# Designing a minibinder against a Streptomyces STAS domain protein

Our target is a STAS domain-containing protein from Streptomyces: MDDGGDDFSSEDARLPADVAVTVSHETPGTCVIEARGEFDLSTVAPLSDALAEAARTHSRVVLDASGIRFGDSSLLNLLLRVHRTTDLRIAAPGHQLRNLFAITGADTVLVVRDSVRSAEQD

We start from this 68-residue minibinder: PEDVEEIIALFERAFEKLFRGGKDPERLRRFYRRMKRILKKLRESEDDPEKFRKYNRELVELVLEAMQ

Co-folded model of the target and the binder:
Amino acid sequence: MDDGGDDFSSEDARLPADVAVTVSHETPGTCVIEARGEFDLSTVAPLSDALAEAARTHSRVVLDASGIRFGDSSLLNLLLRVHRTTDLRIAAPGHQLRNLFAITGADTVLVVRDSVRSAEQD
Amino acid sequence: PEDVEEIIALFERAFEKLFRGGKDPERLRRFYRRMKRILKKLRESEDDPEKFRKYNRELVELVLEAMQ
Repeated sequence: MDDGGDDFSSEDARLPADVAVTVSHETPGTCVIEARGEFDLSTVAPLSDALAEAARTHSRVVLDASGIRFGDSSLLNLLLRVHRTTDLRIAAPGHQLRNLFAITGADTVLVVRDSVRSAEQD
Repeated sequence: PEDVEEIIALFERAFEKLFRGGKDPERLRRFYRRMKRILKKLRESEDDPEKFRKYNRELVELVLEAMQ
């Protein structure tokens, strides 16, 4: 049983210097998570943890995707899984991520908005 | 760590969409053959996170290229 020791330090050690996931701001019903950088299998877990925590404490979670320069299927699968159990809104995704959503059909499932402000409404 | 079969199904469906609405089916067939090779390598990479990451990135880049 080698499952001990993967606490907060392990999460921090998995974020390259050019990747950041932060709580941007909160209201009583909404948590806005900002993600910056490239997200794939090696970097997606801290975002997963942040989205899950935000969903535990708020009924709506907004991912500010404006700083995401690249996402692959690991990111896409994370967002689809969170969507199934949470009011998840994707705000301001860049060109690469919008195209990934379009070709895979994820844009017909995920709630995508042009800005954080518009994702926070309704 | 990821469910490789879900990823494969997702991208197979993406190419079905491209074929249904697409022009130049010979071009799309060449992209599809390249995608199948990457998907095979992805399936073979489940024990190697670095190779999985590499082929996942190649897969996304290929499909976006095929889109235009």

The target's site includes loops carrying Glu38, Asp40, Leu41, Ser42, Phe70 and Asp72, and helical stretches carrying Ser73 to Arg81 and Gln96 to Thr104. The binder meets it mainly with its first and third helices. All structures and binding outcomes here are computed, and none has been measured.

Each trial changes the best binder so far, our working design. The residues we replace are the binder's, and the partners they touch are the target's.

## Trial 1: Leu14 and Tyr52

We begin with leucine in place of Ala14, which rests against Ile103, and tyrosine in place of Phe52, which rests against Leu41. Predicted affinity is lower, and no reliable pose emerges. Either larger side chain might crowd its partner.

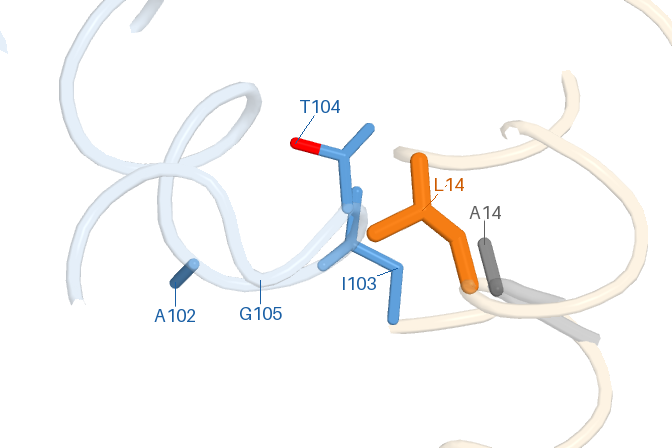
Leu14 near target Ile103 and Thr104, overlaid on the earlier pose, with the old side chain gray, the new one orange and target residues blue. Throughout, dashed lines are the polar contacts of just the one model drawn; a bond that most other predictions lack is treated as absent in the text.

## Trial 2: Asp2 and Glu11

Next comes aspartate in place of Glu2, a loop residue touching Leu41 and Ser74, with glutamate in place of Phe11, which grazes Ser73 and Leu100. The pair is predicted to impair binding, and its placement is uncertain. A charge replacing an aromatic ring may be costly, but we cannot separate the changes.

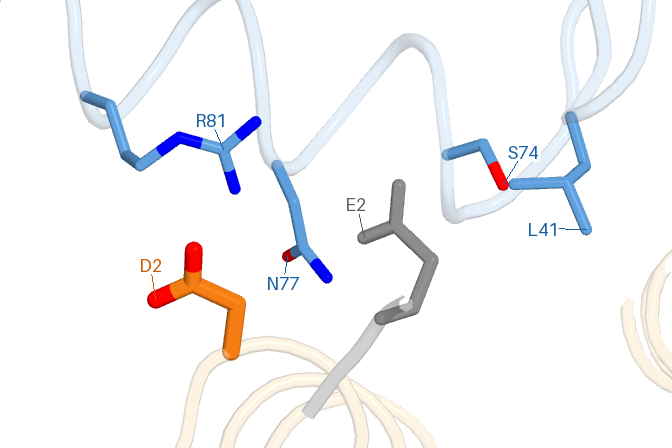
Asp2 near target Leu41 and Ser74, overlaid on the earlier pose.

## Trial 3: Pro2

Now take proline in place of Glu2, that same neighbor of Leu41 and Ser74. This variant is predicted to bind worse. With no dependable pose, the reason stays open.

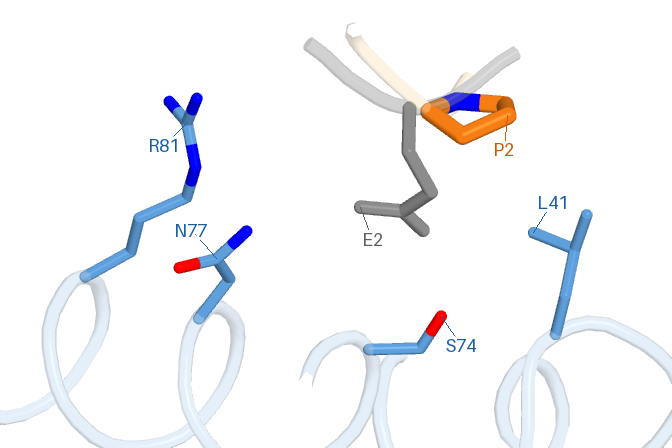
Pro2 with target Leu41, Ser74, Asn77 and Arg81.

## Trial 4: Glu53 and Gly57

On the third helix, Arg53 forms a salt bridge with Asp40 and touches Ser42, while Arg57 bridges to Glu38 and lies against Phe70. We try glutamate in place of Arg53 and glycine in place of Arg57. Predicted binding is reduced, with no convincing pose. Removing two positive charges beside an acidic loop is a plausible cause.

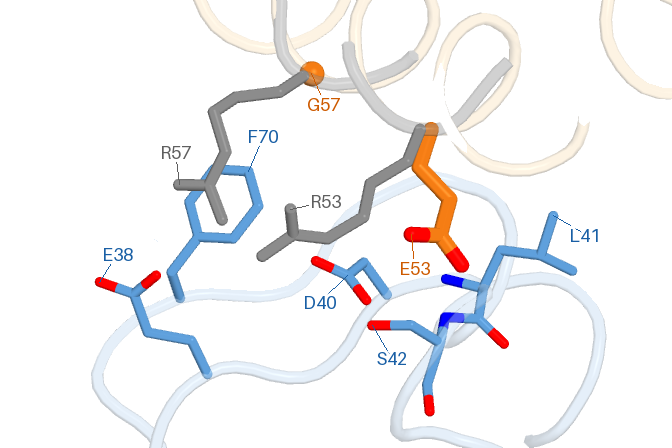
Glu53 and Gly57 near target Glu38, Asp40 and Phe70, overlaid on the earlier pose.

## Trial 5: Gln57

What about just glutamine in place of Arg57, the partner of Glu38 and Phe70? We expect a weaker binder from the prediction, which again cannot place it confidently. Glutamine is neutral, so the salt bridge probably matters.

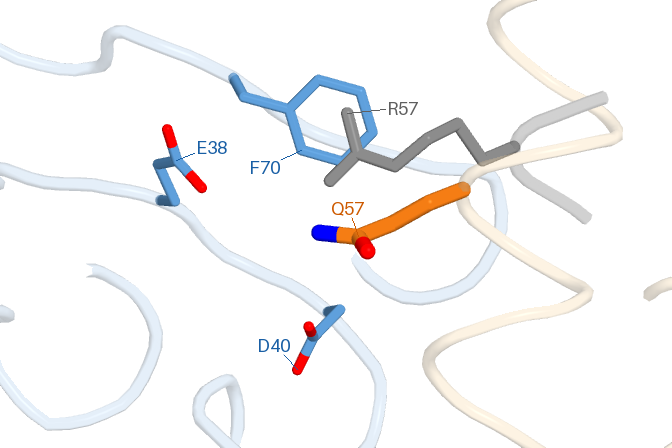
Gln57 with target Glu38, Asp40 and Phe70.

## Trial 6: Asp56

Here we put aspartate in place of Asn56, which hydrogen-bonds to Asp72 and Ser73. Predicted affinity is far higher, and this becomes the working design.

Asp56 hydrogen-bonds to both the side chain and backbone of Ser73, despite the like charge of Asp72 nearby. Ser73 lies at the start of a helix, where exposed backbone NH groups often welcome a negative charge. That may outweigh the repulsion.

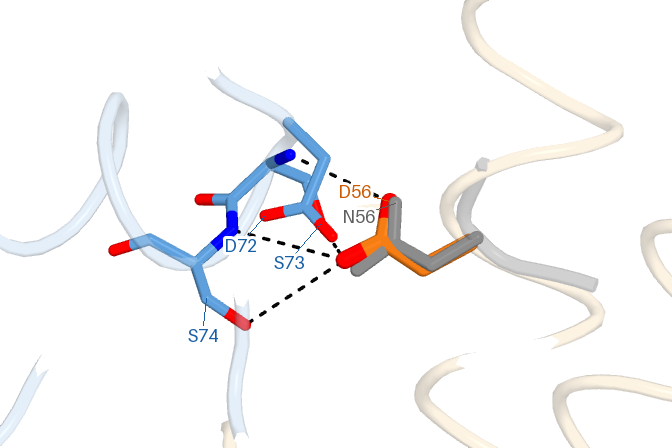
Asp56 with target Asp72, Ser73 and Ser74.

## Trial 7: Gln67

Near the binder's end, we try glutamine in place of Met67, which lies against Asn99 and Ile103. The change is predicted to impair binding. Gln67 keeps only the Ile103 contact, and its polar amide probably suits that greasy neighbor less well.

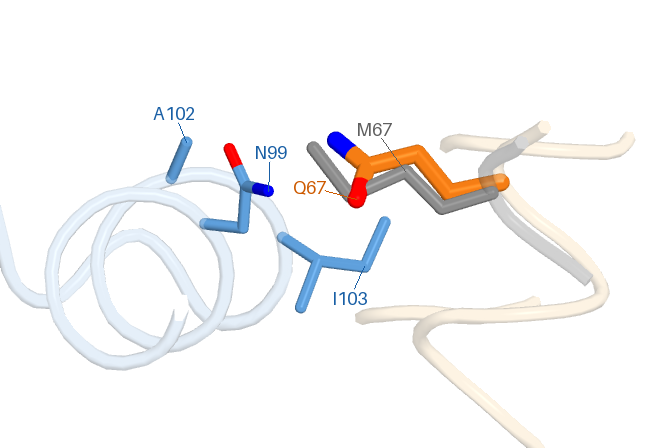
Gln67 with target Asn99, Ala102 and Ile103.

## Trial 8: His53

Consider histidine in place of Arg53, which pairs with Asp40 and touches Ser42. Predicted binding is greatly reduced. His53 hydrogen-bonds to Asp40, but the salt bridge and Ser42 contact disappear. Elsewhere, binder Asp56 loses its backbone bond to Ser73, and binder Phe11 leaves Leu100. Histidine may be too short and too weakly charged.

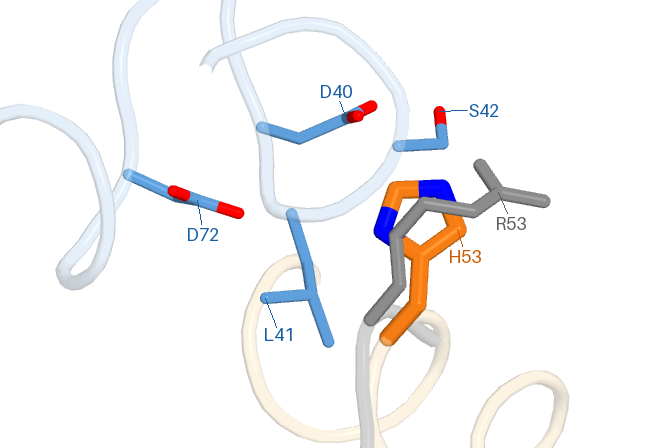
His53 with target Asp40, Leu41, Ser42 and Asp72.

## Trial 9: Ile18

On the first helix, we put isoleucine in place of Leu18, a neighbor of Ile103. The design is predicted to bind worse. Ile18 still touches Ile103, so the contacts offer no explanation; side-chain shape may matter.

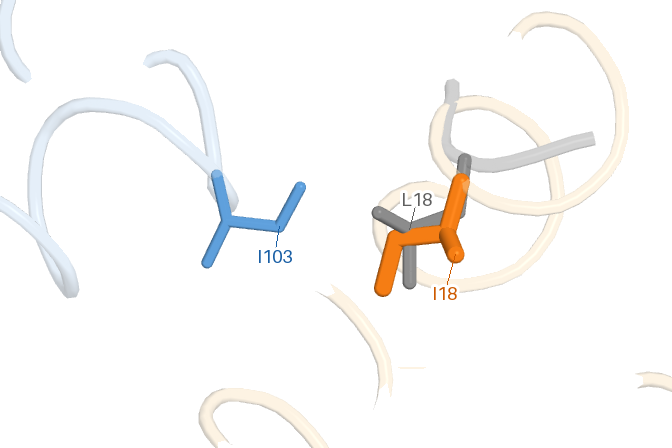
Ile18 with target Ile103.

## Trial 10: Tyr18 and Leu53

Now we combine tyrosine in place of Leu18, beside Ile103, with leucine in place of Arg53, beside Asp40 and Ser42. Predicted affinity is much lower. Both keep their neighbors, but the Asp40 salt bridge is gone, as is the hydrogen bond from binder Lys17 to the backbone of Ala102. Either change could be responsible.

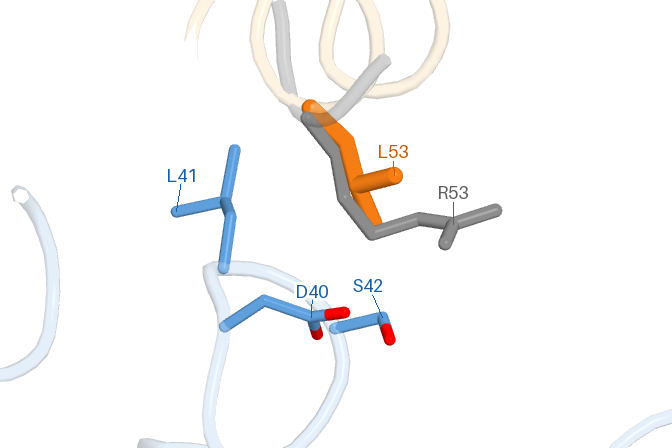
Leu53 with target Asp40, Leu41 and Ser42.

## Trial 11: Lys53 and Leu63

Next is lysine in place of Arg53, at Asp40 and Ser42, with leucine in place of Val63, at Ile103. The pair is predicted to improve binding, and we carry both forward.

Lys53 stays against both partners and hydrogen-bonds to Ser42, though without the salt bridge. Leu63 still meets Ile103. On the binder, Ala14 gains Thr104, and Phe11 trades Leu100 for Ser73. Retained charge and fuller nonpolar packing could each contribute.

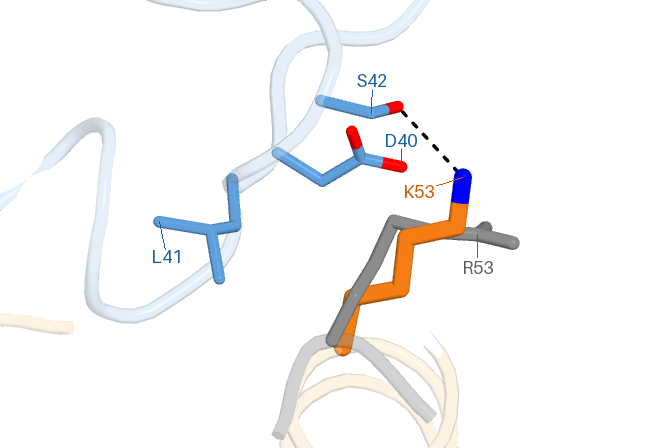
Lys53 with target Asp40, Leu41 and Ser42.

## Trial 12: Pro2 and Gln58

In this working design, Glu2 forms a salt bridge with Arg81, and Glu58 has no stable partner. We try proline in place of Glu2 and glutamine in place of Glu58. Predicted binding is essentially unchanged, so neither is kept. Pro2 touches Leu41, and Gln58 stays free. Given trial 3, proline's effect seems to depend on the surrounding design.

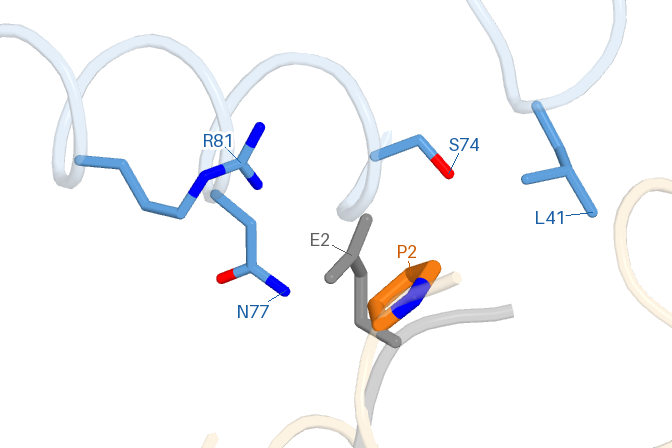
Pro2 with target Leu41, Ser74, Asn77 and Arg81.

## Trial 13: Ile10 and Phe18

Take isoleucine in place of Leu10, which touches Leu76 and Thr104, and phenylalanine in place of Leu18, at Ile103. This is expected to be a weaker binder. Ile10 keeps only Thr104, and while Phe18 holds Ile103, binder Ala14 loses it. Either new shape may disturb the first helix's fit.

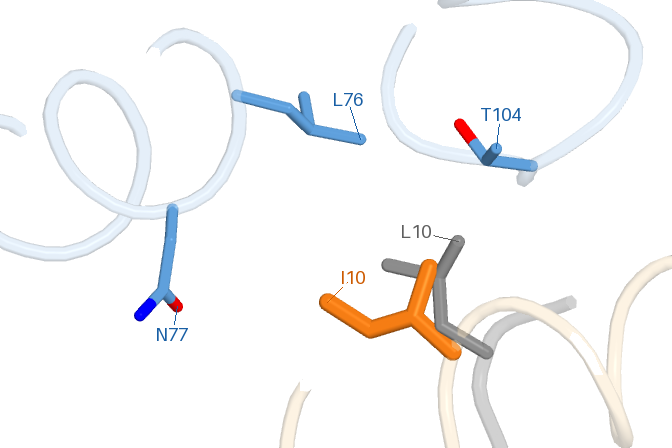
Ile10 with target Leu76, Asn77 and Thr104.

## Trial 14: Tyr13

We put tyrosine in place of Arg13, which has no lasting contact with the target. Predicted affinity is about the same, and the working design stands. Tyr13 reaches Thr104, but an added contact need not add predicted strength.

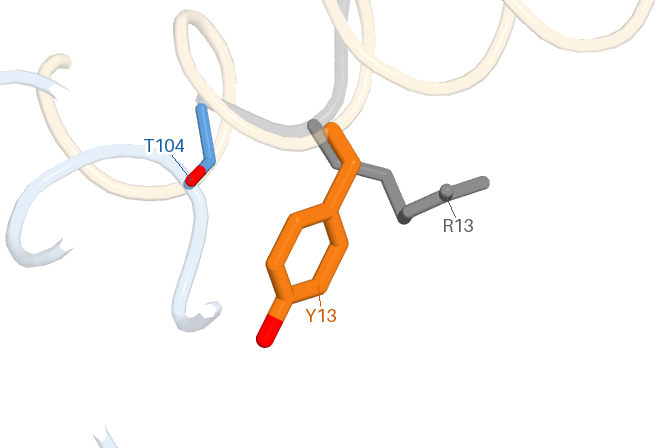
Tyr13 with target Thr104.

## Trial 15: Val63 and Tyr67

Here we have valine in place of Leu63, at Ile103, and tyrosine in place of Met67, at Asn99 and Ile103. The variant is predicted to bind worse. Both keep their partners, while binder Phe11 gains Leu100 and Thr104, and binder Ala14 loses Thr104. The fit may shift, but the contacts single out neither change.

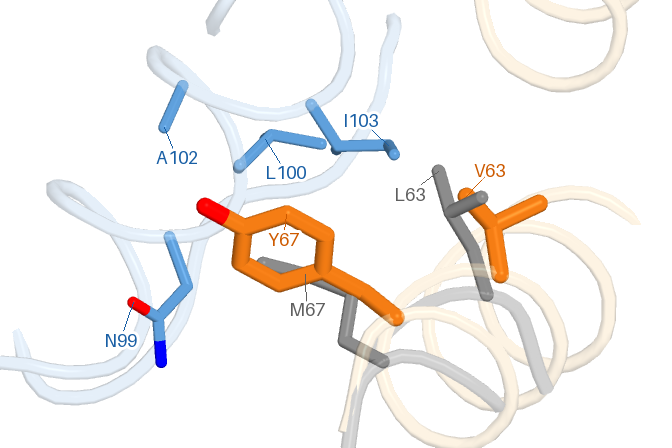
Val63 and Tyr67 with target Asn99, Leu100, Ala102 and Ile103.

## Trial 16: Tyr13 and Glu37

We pair tyrosine in place of Arg13 with glutamate in place of Arg37, on the second helix. Neither arginine steadily touches the target. Predicted binding is about level, and we keep neither change. Tyr13 again meets Thr104, while Glu37 finds no partner, which probably explains why reversing that charge matters little.

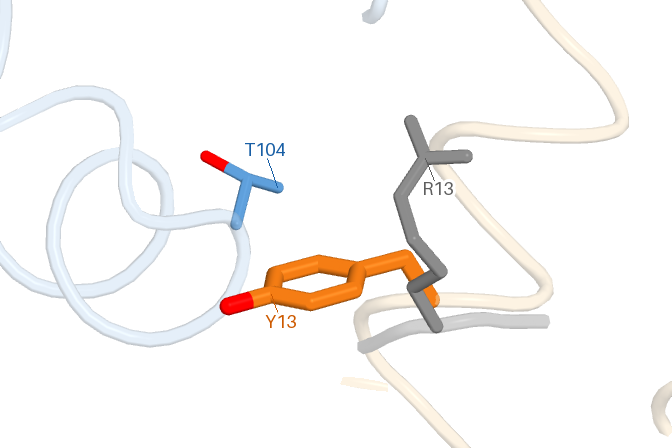
Tyr13 beside target Thr104.

## Trial 17: Asp2 and Asn56

Now try aspartate in place of Glu2, the partner of Arg81, and asparagine in place of Asp56, which sits against Asp72 and bonds to Ser73. Predicted affinity is far lower.

Asp2 keeps the salt bridge and adds Ser74 and Asn77. Asn56 packs less against Ser73 but keeps both hydrogen bonds. Alongside trial 6, this suggests that the charge at 56 matters beyond those bonds, although Asp2 may contribute.

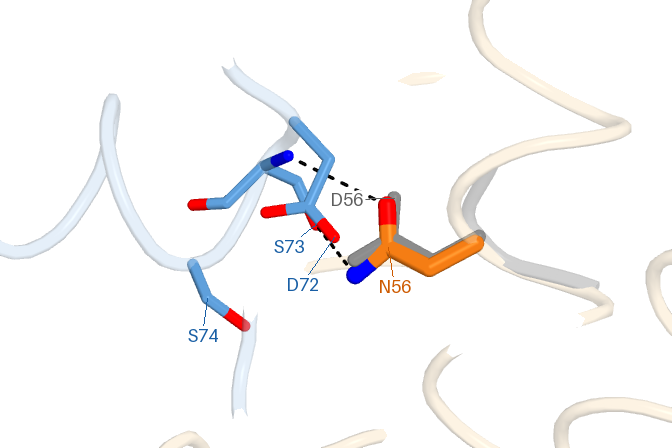
Asn56 with target Asp72, Ser73 and Ser74.

## Trial 18: His52 and Glu67

We put histidine in place of Phe52, at Leu41, and glutamate in place of Met67, at Asn99 and Ile103. Together they are predicted to impair binding severely. His52 still touches Leu41, and Glu67 keeps only Ile103. Both set polar groups against nonpolar partners, so either could be costly.

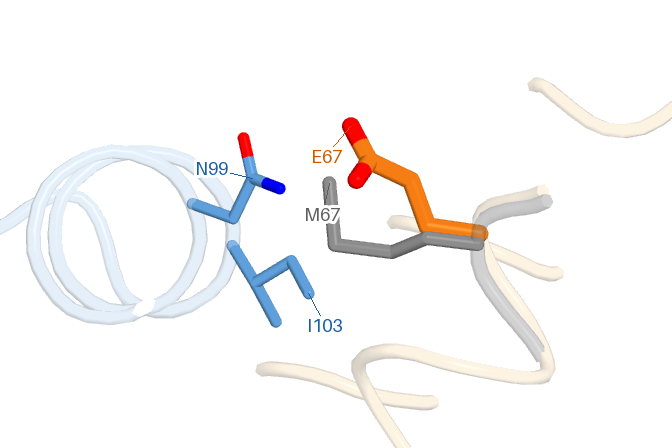
Glu67 with target Asn99 and Ile103.

## What this target wants

The best design is that of trial 11, carrying Lys53, Asp56 and Leu63: PEDVEEIIALFERAFEKLFRGGKDPERLRRFYRRMKRILKKLRESEDDPEKFKKYDRELVELLLEAMQ

It is predicted to bind far better than the starting design, with a confidently modelled interface.

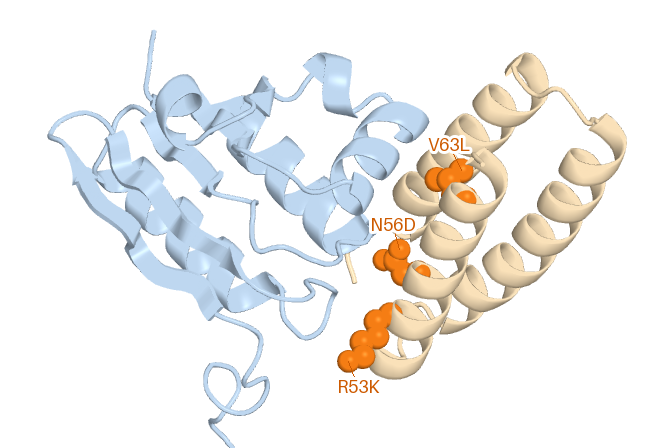
The final complex, with the target pale blue, the binder pale orange and the changed side chains as orange spheres.

The predictions most clearly favor aspartate at binder position 56, facing target Ser73, even with target Asp72 close by. Along the target's acidic loop they favor long, positive side chains: lysine or arginine at 53, by Asp40 and Ser42, and arginine at 57, by Glu38 and Phe70.

Around target Ile103 and Thr104, they favor nonpolar binder residues: Leu10, Ala14, Leu18, Leu63 and Met67, with Phe52 covering target Leu41 across the site. Of these, only 18 and 67 were changed alone. Binder Lys17, Val60 and Leu64 also make contacts but remain untested, while the changes at 13, 37 and 58 offer no predicted gain.

The predictions argue against removing the charge at 53, 56 or 57, putting polar groups at 67, or replacing Leu18 with isoleucine. More tentatively, because the changes came in pairs, they disfavor aromatic rings at 18 and 67 and polar ones at 52.